Our target was a biotin/lipoyl-containing protein from Hyphomicrobiales, possibly just one domain of it.
Target sequence: MPGLVVSIAVKEGQKVQAGEALATVEAMKMENVLRAERDLVVSEILVSAGDSLAVDTVMMEFASASSDAA
Starting nanobody, numbered sequentially: QVQLQESGGGLVQAGGSLRLSCAASGRTSGLFLMGWFRQAPGKEREFVTAINWSSGSTNYADSVKGRFTISRDNAKNTAYLQMNSLKPEDTAVYYCAGVVVPREEALRISEYWGQGTQVTVSS
Every structure and outcome here was computed by a structure prediction model, and none has been checked by experiment.

Trial 1 made two changes to the starting nanobody, Leu33Asp + Thr58Asn, and predicted binding was weaker. Leu33, in CDR1, had rested against the target's Ala27, Met28 and Asn32. Asp33 hydrogen-bonded to Asn32 and touched Met28 and Met30, but lost Ala27. Residue 58, in CDR2, stayed marginal beside Met30. A charge among methionines probably cost more than the new bond returned. The start remained the running best.

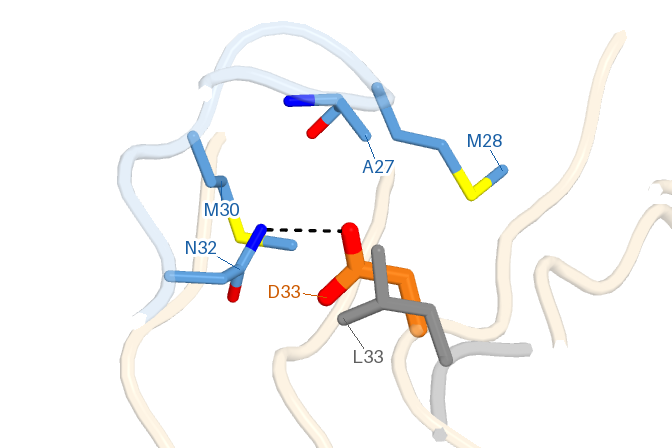
Leu33Asp, with the old side chain in gray, the new one in orange, and the target's Ala27, Met28, Met30 and Asn32 in blue. Throughout, dashed lines are the polar contacts of just the one model drawn; the text counts only contacts that most of the models share.

Trial 2 tried Arg108Ile + Ser110Thr, both in CDR3, and the pair was predicted to be harmless, no better and no worse. Arg108 had lain against the target's Asp56; Ile108 touched Asp56 and Val58. Ser110 had hydrogen-bonded to Asp56, and Thr110 did not. Perhaps the greasy contact with Val58 offset the lost bond. The running best stood.

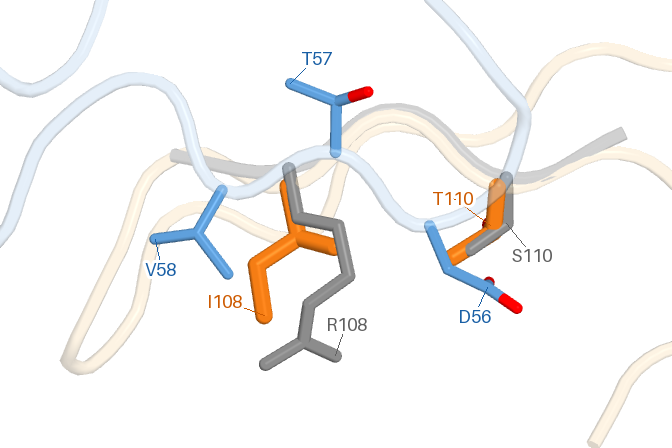
Arg108Ile and Ser110Thr, near the target's Asp56, Thr57 and Val58.

Trial 3 paired Ile51Asn + Arg108Gln, and the calculation neither favored nor disfavored it. In CDR2, residue 51 merely grazed the target's Met30 before and after. Gln108 hydrogen-bonded through its side chain to the backbone of Asp56 and also touched Val58. Residue 108 lies beside both an acid and a valine, which may be why polar and greasy side chains both passed there. Nothing was carried forward.

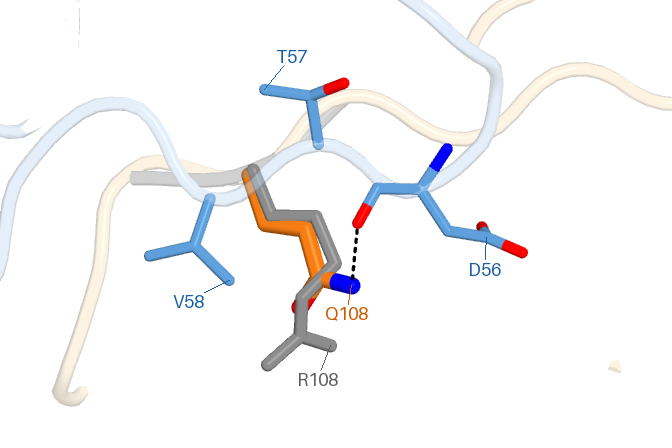
Arg108Gln, with the target's Asp56, Thr57 and Val58.

Trial 4 brought Phe32Ser + Leu33Phe, neighbors in CDR1, and was predicted to impair binding. Phe32 had covered the target's Asn32 and Leu34; Ser32 kept only a hydrogen bond to Asn32. Phe33 held Met28 and Asn32 but exchanged Ala27 for Met30. The larger ring may have suited this spot less well than leucine, though the pair can't be separated. The running best was unchanged.

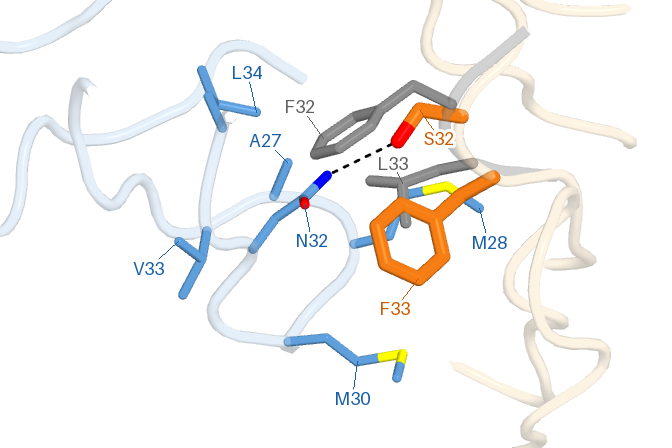
Phe32Ser and Leu33Phe, around the target's Ala27, Met28, Met30, Asn32, Val33 and Leu34.

Trial 5 tested Arg103Ser + Ala106Ser in CDR3, and predicted binding was about the same. Arg103 had formed a salt bridge with the target's Glu37. Ser103 gave that up but hydrogen-bonded to Glu37, while its backbone bonded to Arg38. Residue 106 stayed against Glu61. The remaining polar contact with Glu37 may have been enough. The running best was still the start.

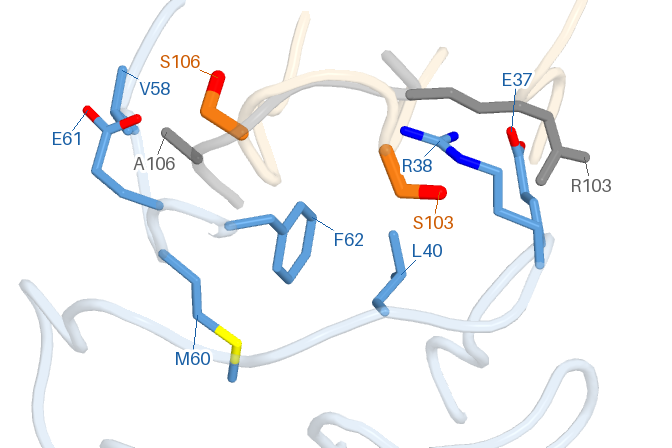
Arg103Ser and Ala106Ser, the old binder laid onto the new pose, with the target's Glu37, Arg38, Glu61 and Phe62 among the residues drawn.

Trial 6 introduced Ser57Arg in CDR2 + Glu104Arg in CDR3, and predicted binding was stronger. Ser57 had only skimmed the target's Met30, whereas the Arg57 side chain hydrogen-bonded to the backbone of Glu31. Residue 104 kept its own backbone bond to Arg38. Added positive charge plausibly suited a surface carrying Glu31 and Glu37, but the two changes weren't tested apart. Both were carried forward in a new running best.

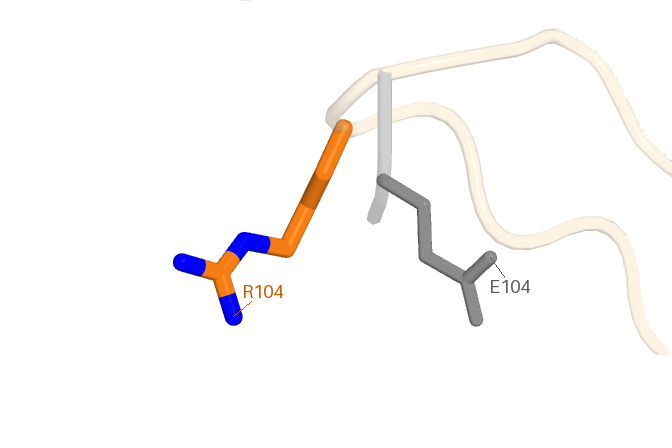
Glu104Arg, with no target residue close enough to be drawn.

Trial 7 added Arg108His + Ile109Val to that design, and the calculation disfavored them. His108 reached the target's Asp56, Thr57 and Val58, where Arg108 had touched only Val58. Val109 kept the backbone bonds to Asp56 and Thr57 but swapped side-chain contact with Leu53 and Thr57 for Met59. Elsewhere, Arg103 lost its bond to the backbone of Arg35. The shorter valine may have filled its site less well. The running best stayed put.

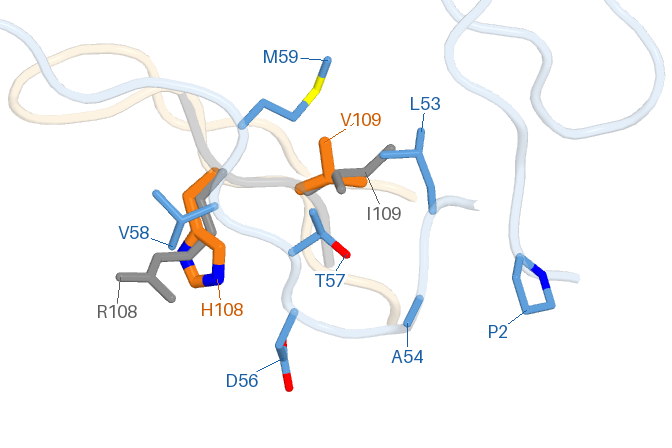
Arg108His and Ile109Val, with the target's Leu53, Asp56, Thr57, Val58 and Met59 among the residues drawn.

Trial 8 placed Gly35Trp in CDR1 + Thr58Met in CDR2, and this was predicted to be harmful. Trp35 gained contact with the target's Met1 and Met28, and residue 58 remained marginal. Meanwhile Leu33 lost Met28, Phe47 lost Lys29, and Asn59 lost its bond to the backbone of Lys29. The bulky tryptophan probably disturbed its neighbors. Neither change was kept.

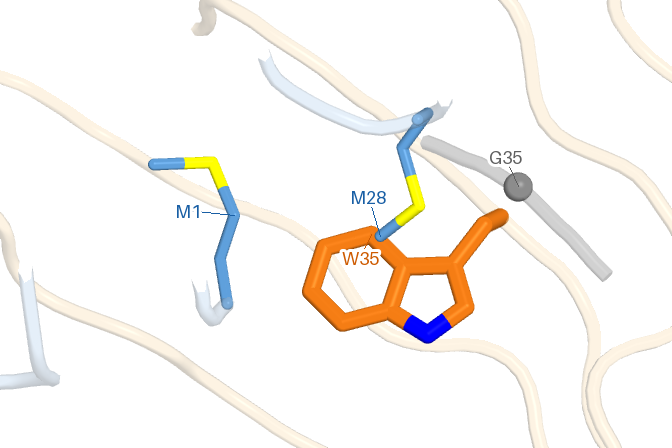
Gly35Trp, with the target's Met1 and Met28.

Trial 9 combined Phe32Tyr + Leu107Arg, and predicted binding was far weaker. Leu107, in CDR3, had sat among the target's Leu22, Leu34, Met59, Met60 and Phe62, with backbone bonds to Met59 and Met60. The new pose was too uncertain to read contacts from. Still, a charged arginine in such greasy company is a likely culprit. The running best held.

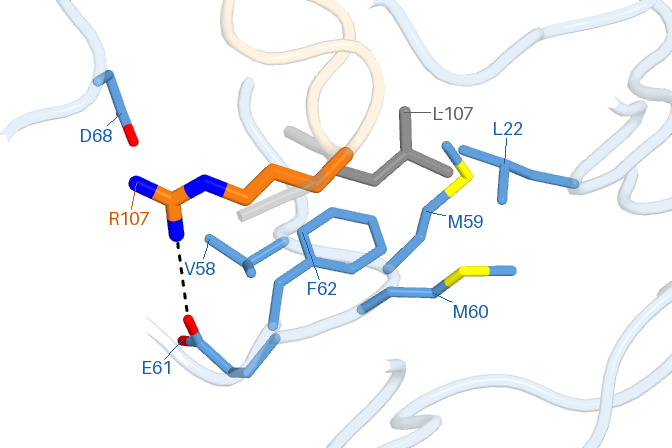
Leu107Arg, with the target's Leu22, Met59, Met60 and Phe62 among the residues drawn.

Trial 10 made the changes Ala50Asp + Glu111Gln, and predicted binding was weaker. Ala50, in CDR2, had touched the target's Met28; Asp50 touched Met28 and Met30. In CDR3, Glu111 had hydrogen-bonded to the backbone of Met1, while Gln111 only brushed Pro2. Losing that bond may have hurt, though Asp50 could share the blame. The running best didn't move.

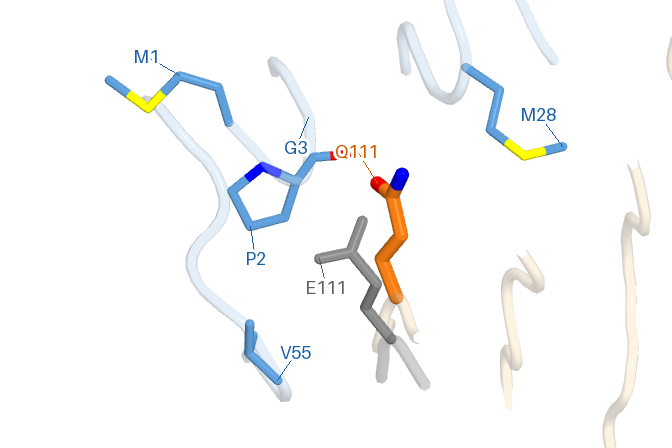
Glu111Gln, with the target's Met1, Pro2, Gly3, Met28 and Val55.

Trial 11 tried Phe32Asn in CDR1 + Glu105His in CDR3, and was predicted to improve binding. The contacts alone don't explain it: Asn32 touched the target's Asn32 and Leu34 more lightly than phenylalanine had, and residue 105 lost its backbone bond to Phe62. Perhaps it helped to remove an acid from beside the target's Glu61. Both changes joined the running best.

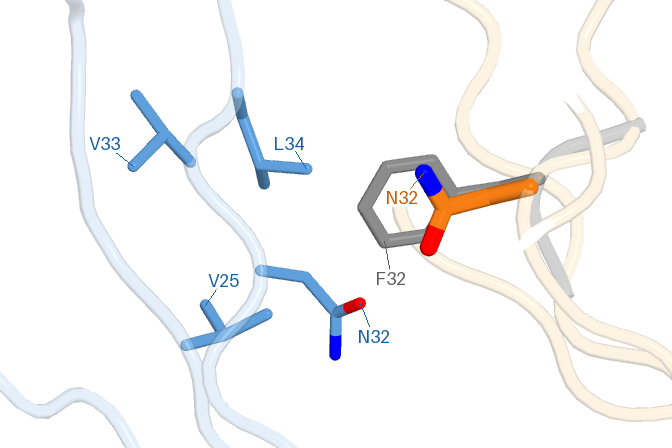
Phe32Asn, with the target's Val25, Asn32, Val33 and Leu34.

Trial 12 made Arg57Leu + Gly98Leu, and the calculation strongly disfavored the pair. Leu57 lost the bond to the backbone of the target's Glu31 and only grazed Met30. Residue 98, in CDR3, stayed at the margin of Met28, while Ile109 and Glu111 both let go of Pro2. Leucine can't replace arginine's charge or hydrogen bonding, a probable part of the loss. Arg57 and Gly98 stayed.

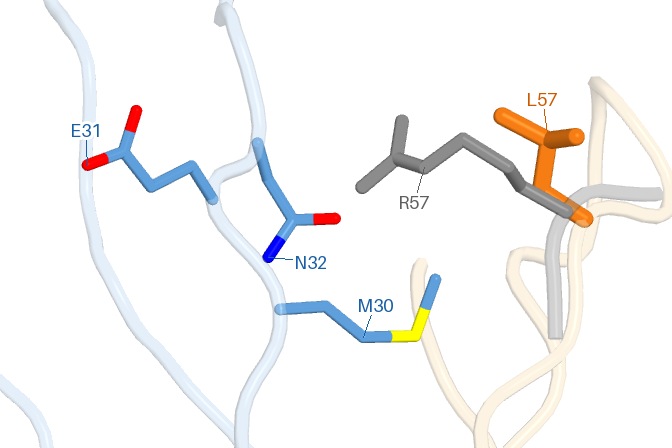
Arg57Leu, with the target's Met30, Glu31 and Asn32.

Trial 13 tested Ile51Ala + Glu111Tyr, and predicted binding was weaker. Residue 51 was peripheral either way. Tyr111 touched the target's Met1 and Val55 and bonded to the backbone of Gly3, but Glu111's bond to the backbone of Met1 was gone. Arg57 also lost its bond to Glu31, and Ile109 lost Pro2 and Met59. The larger tyrosine may have shifted its surroundings. The running best was kept.

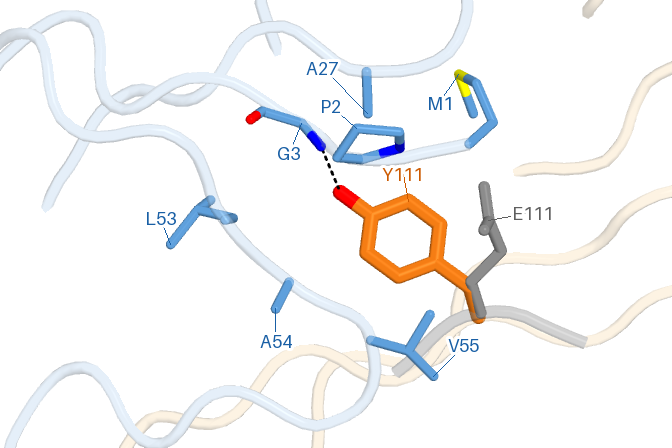
Glu111Tyr, with the target's Met1, Pro2, Gly3 and Val55 among the residues drawn.

Trial 14 put in Ala50Phe + Arg104Asp, and this was predicted to be very harmful. Phe50 still met the target's Met28, but Leu33 lost both Ala27 and Met28. Asp104 lost the backbone bond to Arg38, and Val101 came away from Leu34. Phenylalanine's bulk may have pushed Leu33 aside, though Asp104 may also have contributed. Neither was carried forward.

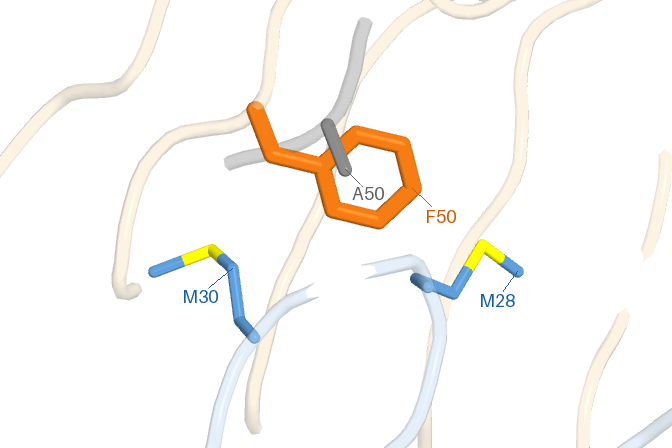
Ala50Phe, with the target's Met28 and Met30.

Trial 15 joined Ile51Leu + Leu107Asp, and predicted binding was far weaker. Again the pose was too doubtful for its contacts to be trusted. What stood to be lost was Leu107's place among the target's Leu22, Leu34, Met59, Met60 and Phe62, where a negative charge would be expected to sit badly. The running best survived.

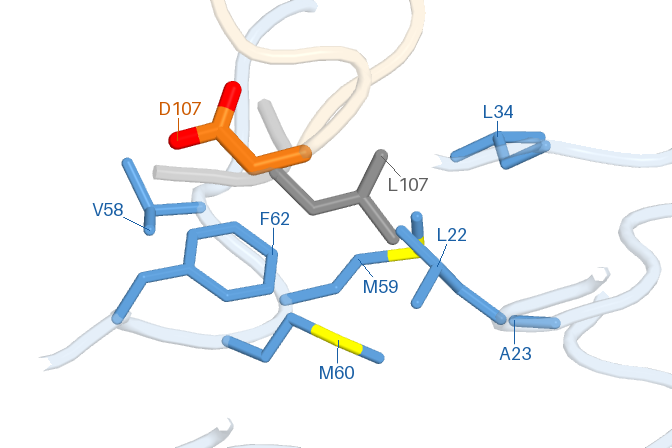
Leu107Asp, with the target's Leu22, Leu34, Met59, Met60 and Phe62 among the residues drawn.

Trial 16 changed Leu33Val + Ile51Ser, and was predicted to impair binding severely. Val33 kept the target's Met28 but lost Ala27 and Asn32, and Ser51 had no lasting contact. Phe47 lost Met28, Asn59 lost Met30, and Arg57 lost its bond to Glu31. Valine is shorter than leucine and probably left the site underfilled. Leu33 and Ile51 remained.

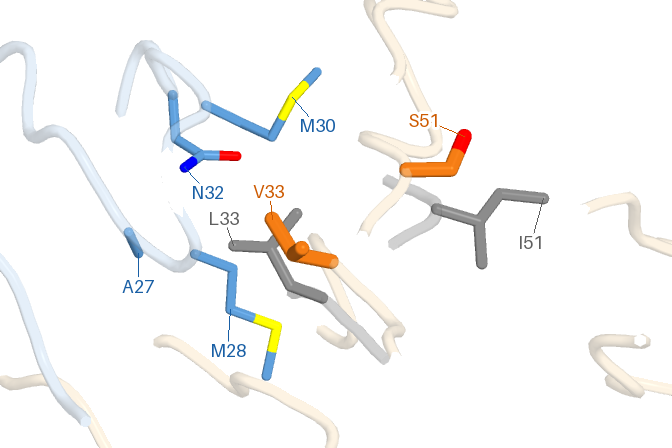
Leu33Val and Ile51Ser, with the target's Ala27, Met28, Met30 and Asn32.

Trial 17 offered Gly30Asp in CDR1 + Val99Ile in CDR3, and the calculation favored it. Asp30 came near the target's Glu37, a like charge that doesn't explain a gain. Ile99 settled against Pro2 and Met28, which Val99 had touched only lightly, and Phe37 gained Met28. The slightly larger greasy side chain is the likelier help, but the pair wasn't split. Both entered the running best.

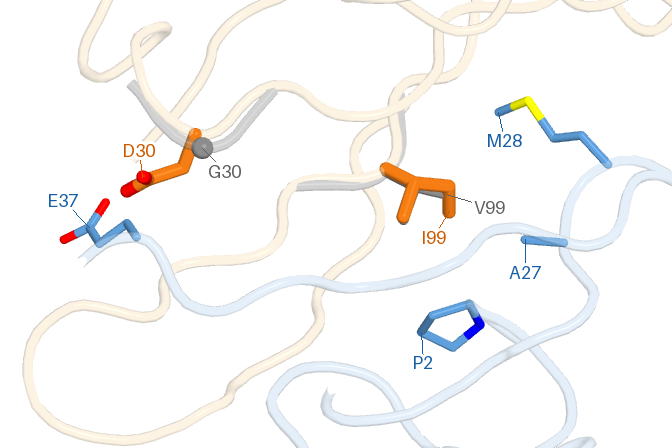
Gly30Asp and Val99Ile, with the target's Pro2, Ala27, Met28 and Glu37.

Trial 18 tried Ala106Val + Leu107Arg, and predicted binding was far weaker. Ala106 had rested on the target's Glu61, and Leu107 in its greasy cluster. The new pose was unreliable, so the contacts can't settle the cause, but a charge at 107 is again the plain suspect. The running best was untouched.

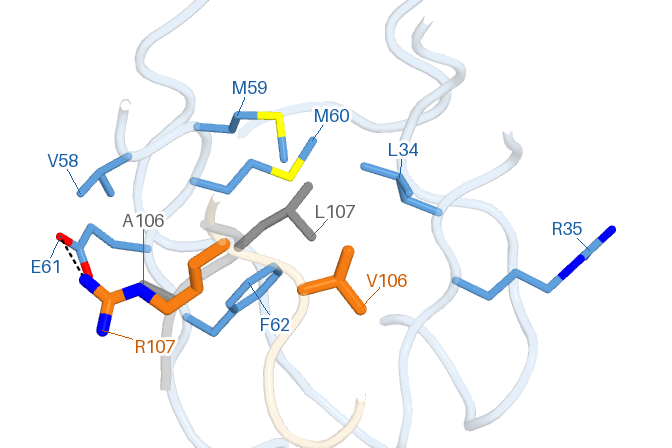
Ala106Val and Leu107Arg, with the target's Leu34, Met59, Met60, Glu61 and Phe62 among the residues drawn.

Trial 19 made Arg103Asp + Glu111Tyr, and the calculation strongly disfavored them. Arg103 had bonded to the backbone of the target's Arg35 and lain against Glu37. Asp103 formed a salt bridge with Arg38 but set a like charge beside Glu37, a probable penalty. Tyr111 kept Met1 and Pro2 without Glu111's bond to the Met1 backbone. Neither change was adopted.

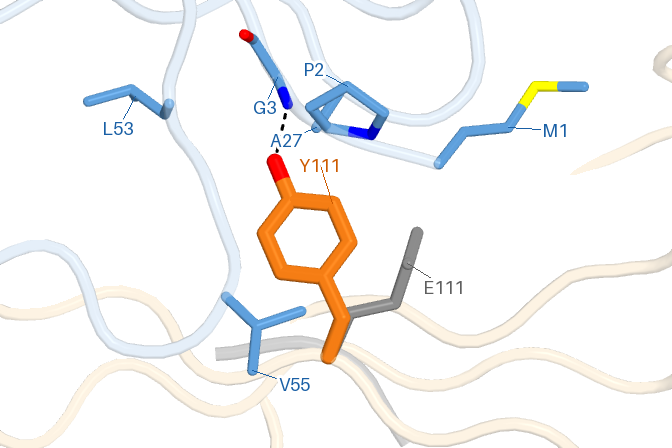
Glu111Tyr, with the target's Met1, Pro2, Gly3 and Val55 among the residues drawn.

The overall best was therefore the design from trial 17, carrying Gly30Asp, Phe32Asn, Ser57Arg, Val99Ile, Glu104Arg and Glu105His. Its predicted binding was far stronger than the start's, and its modelled pose was confident.
Best design: QVQLQESGGGLVQAGGSLRLSCAASGRTSDLNLMGWFRQAPGKEREFVTAINWSSGRTNYADSVKGRFTISRDNAKNTAYLQMNSLKPEDTAVYYCAGIVVPRRHALRISEYWGQGTQVTVSS

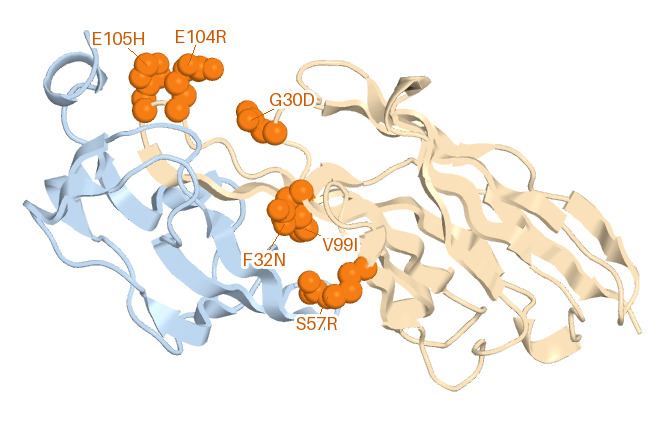
The whole final complex, target in pale blue and binder in pale orange, with the side chains that differ from the start as orange spheres.

So what does this target want from a binder? The predictions favor a greasy center with polar, mostly positive surroundings. Leu107 anchored that center among Leu22, Leu34, Met59, Met60 and Phe62, and every pair that put a charge there fared far worse. Leu33 looked similarly particular: aspartate, phenylalanine and valine all came with losses. At 50, beside Met28, small alanine was favored over aspartate or phenylalanine, and at 99 isoleucine came with a gain.

Near Glu31 and Glu37, the predictions favored arginine at 57 and 104. At 103, serine passed but aspartate came with a large loss. Glu111 was worth keeping for its bond to the Met1 backbone, since glutamine and tyrosine both sat in losing pairs. Position 108 was more forgiving. The things to avoid are charge in the greasy center, bulk at 35 or 50, and acids facing Glu37, although Asp30 was tolerated there. Because every trial changed two residues at once, each of these single-position lessons remains an inference.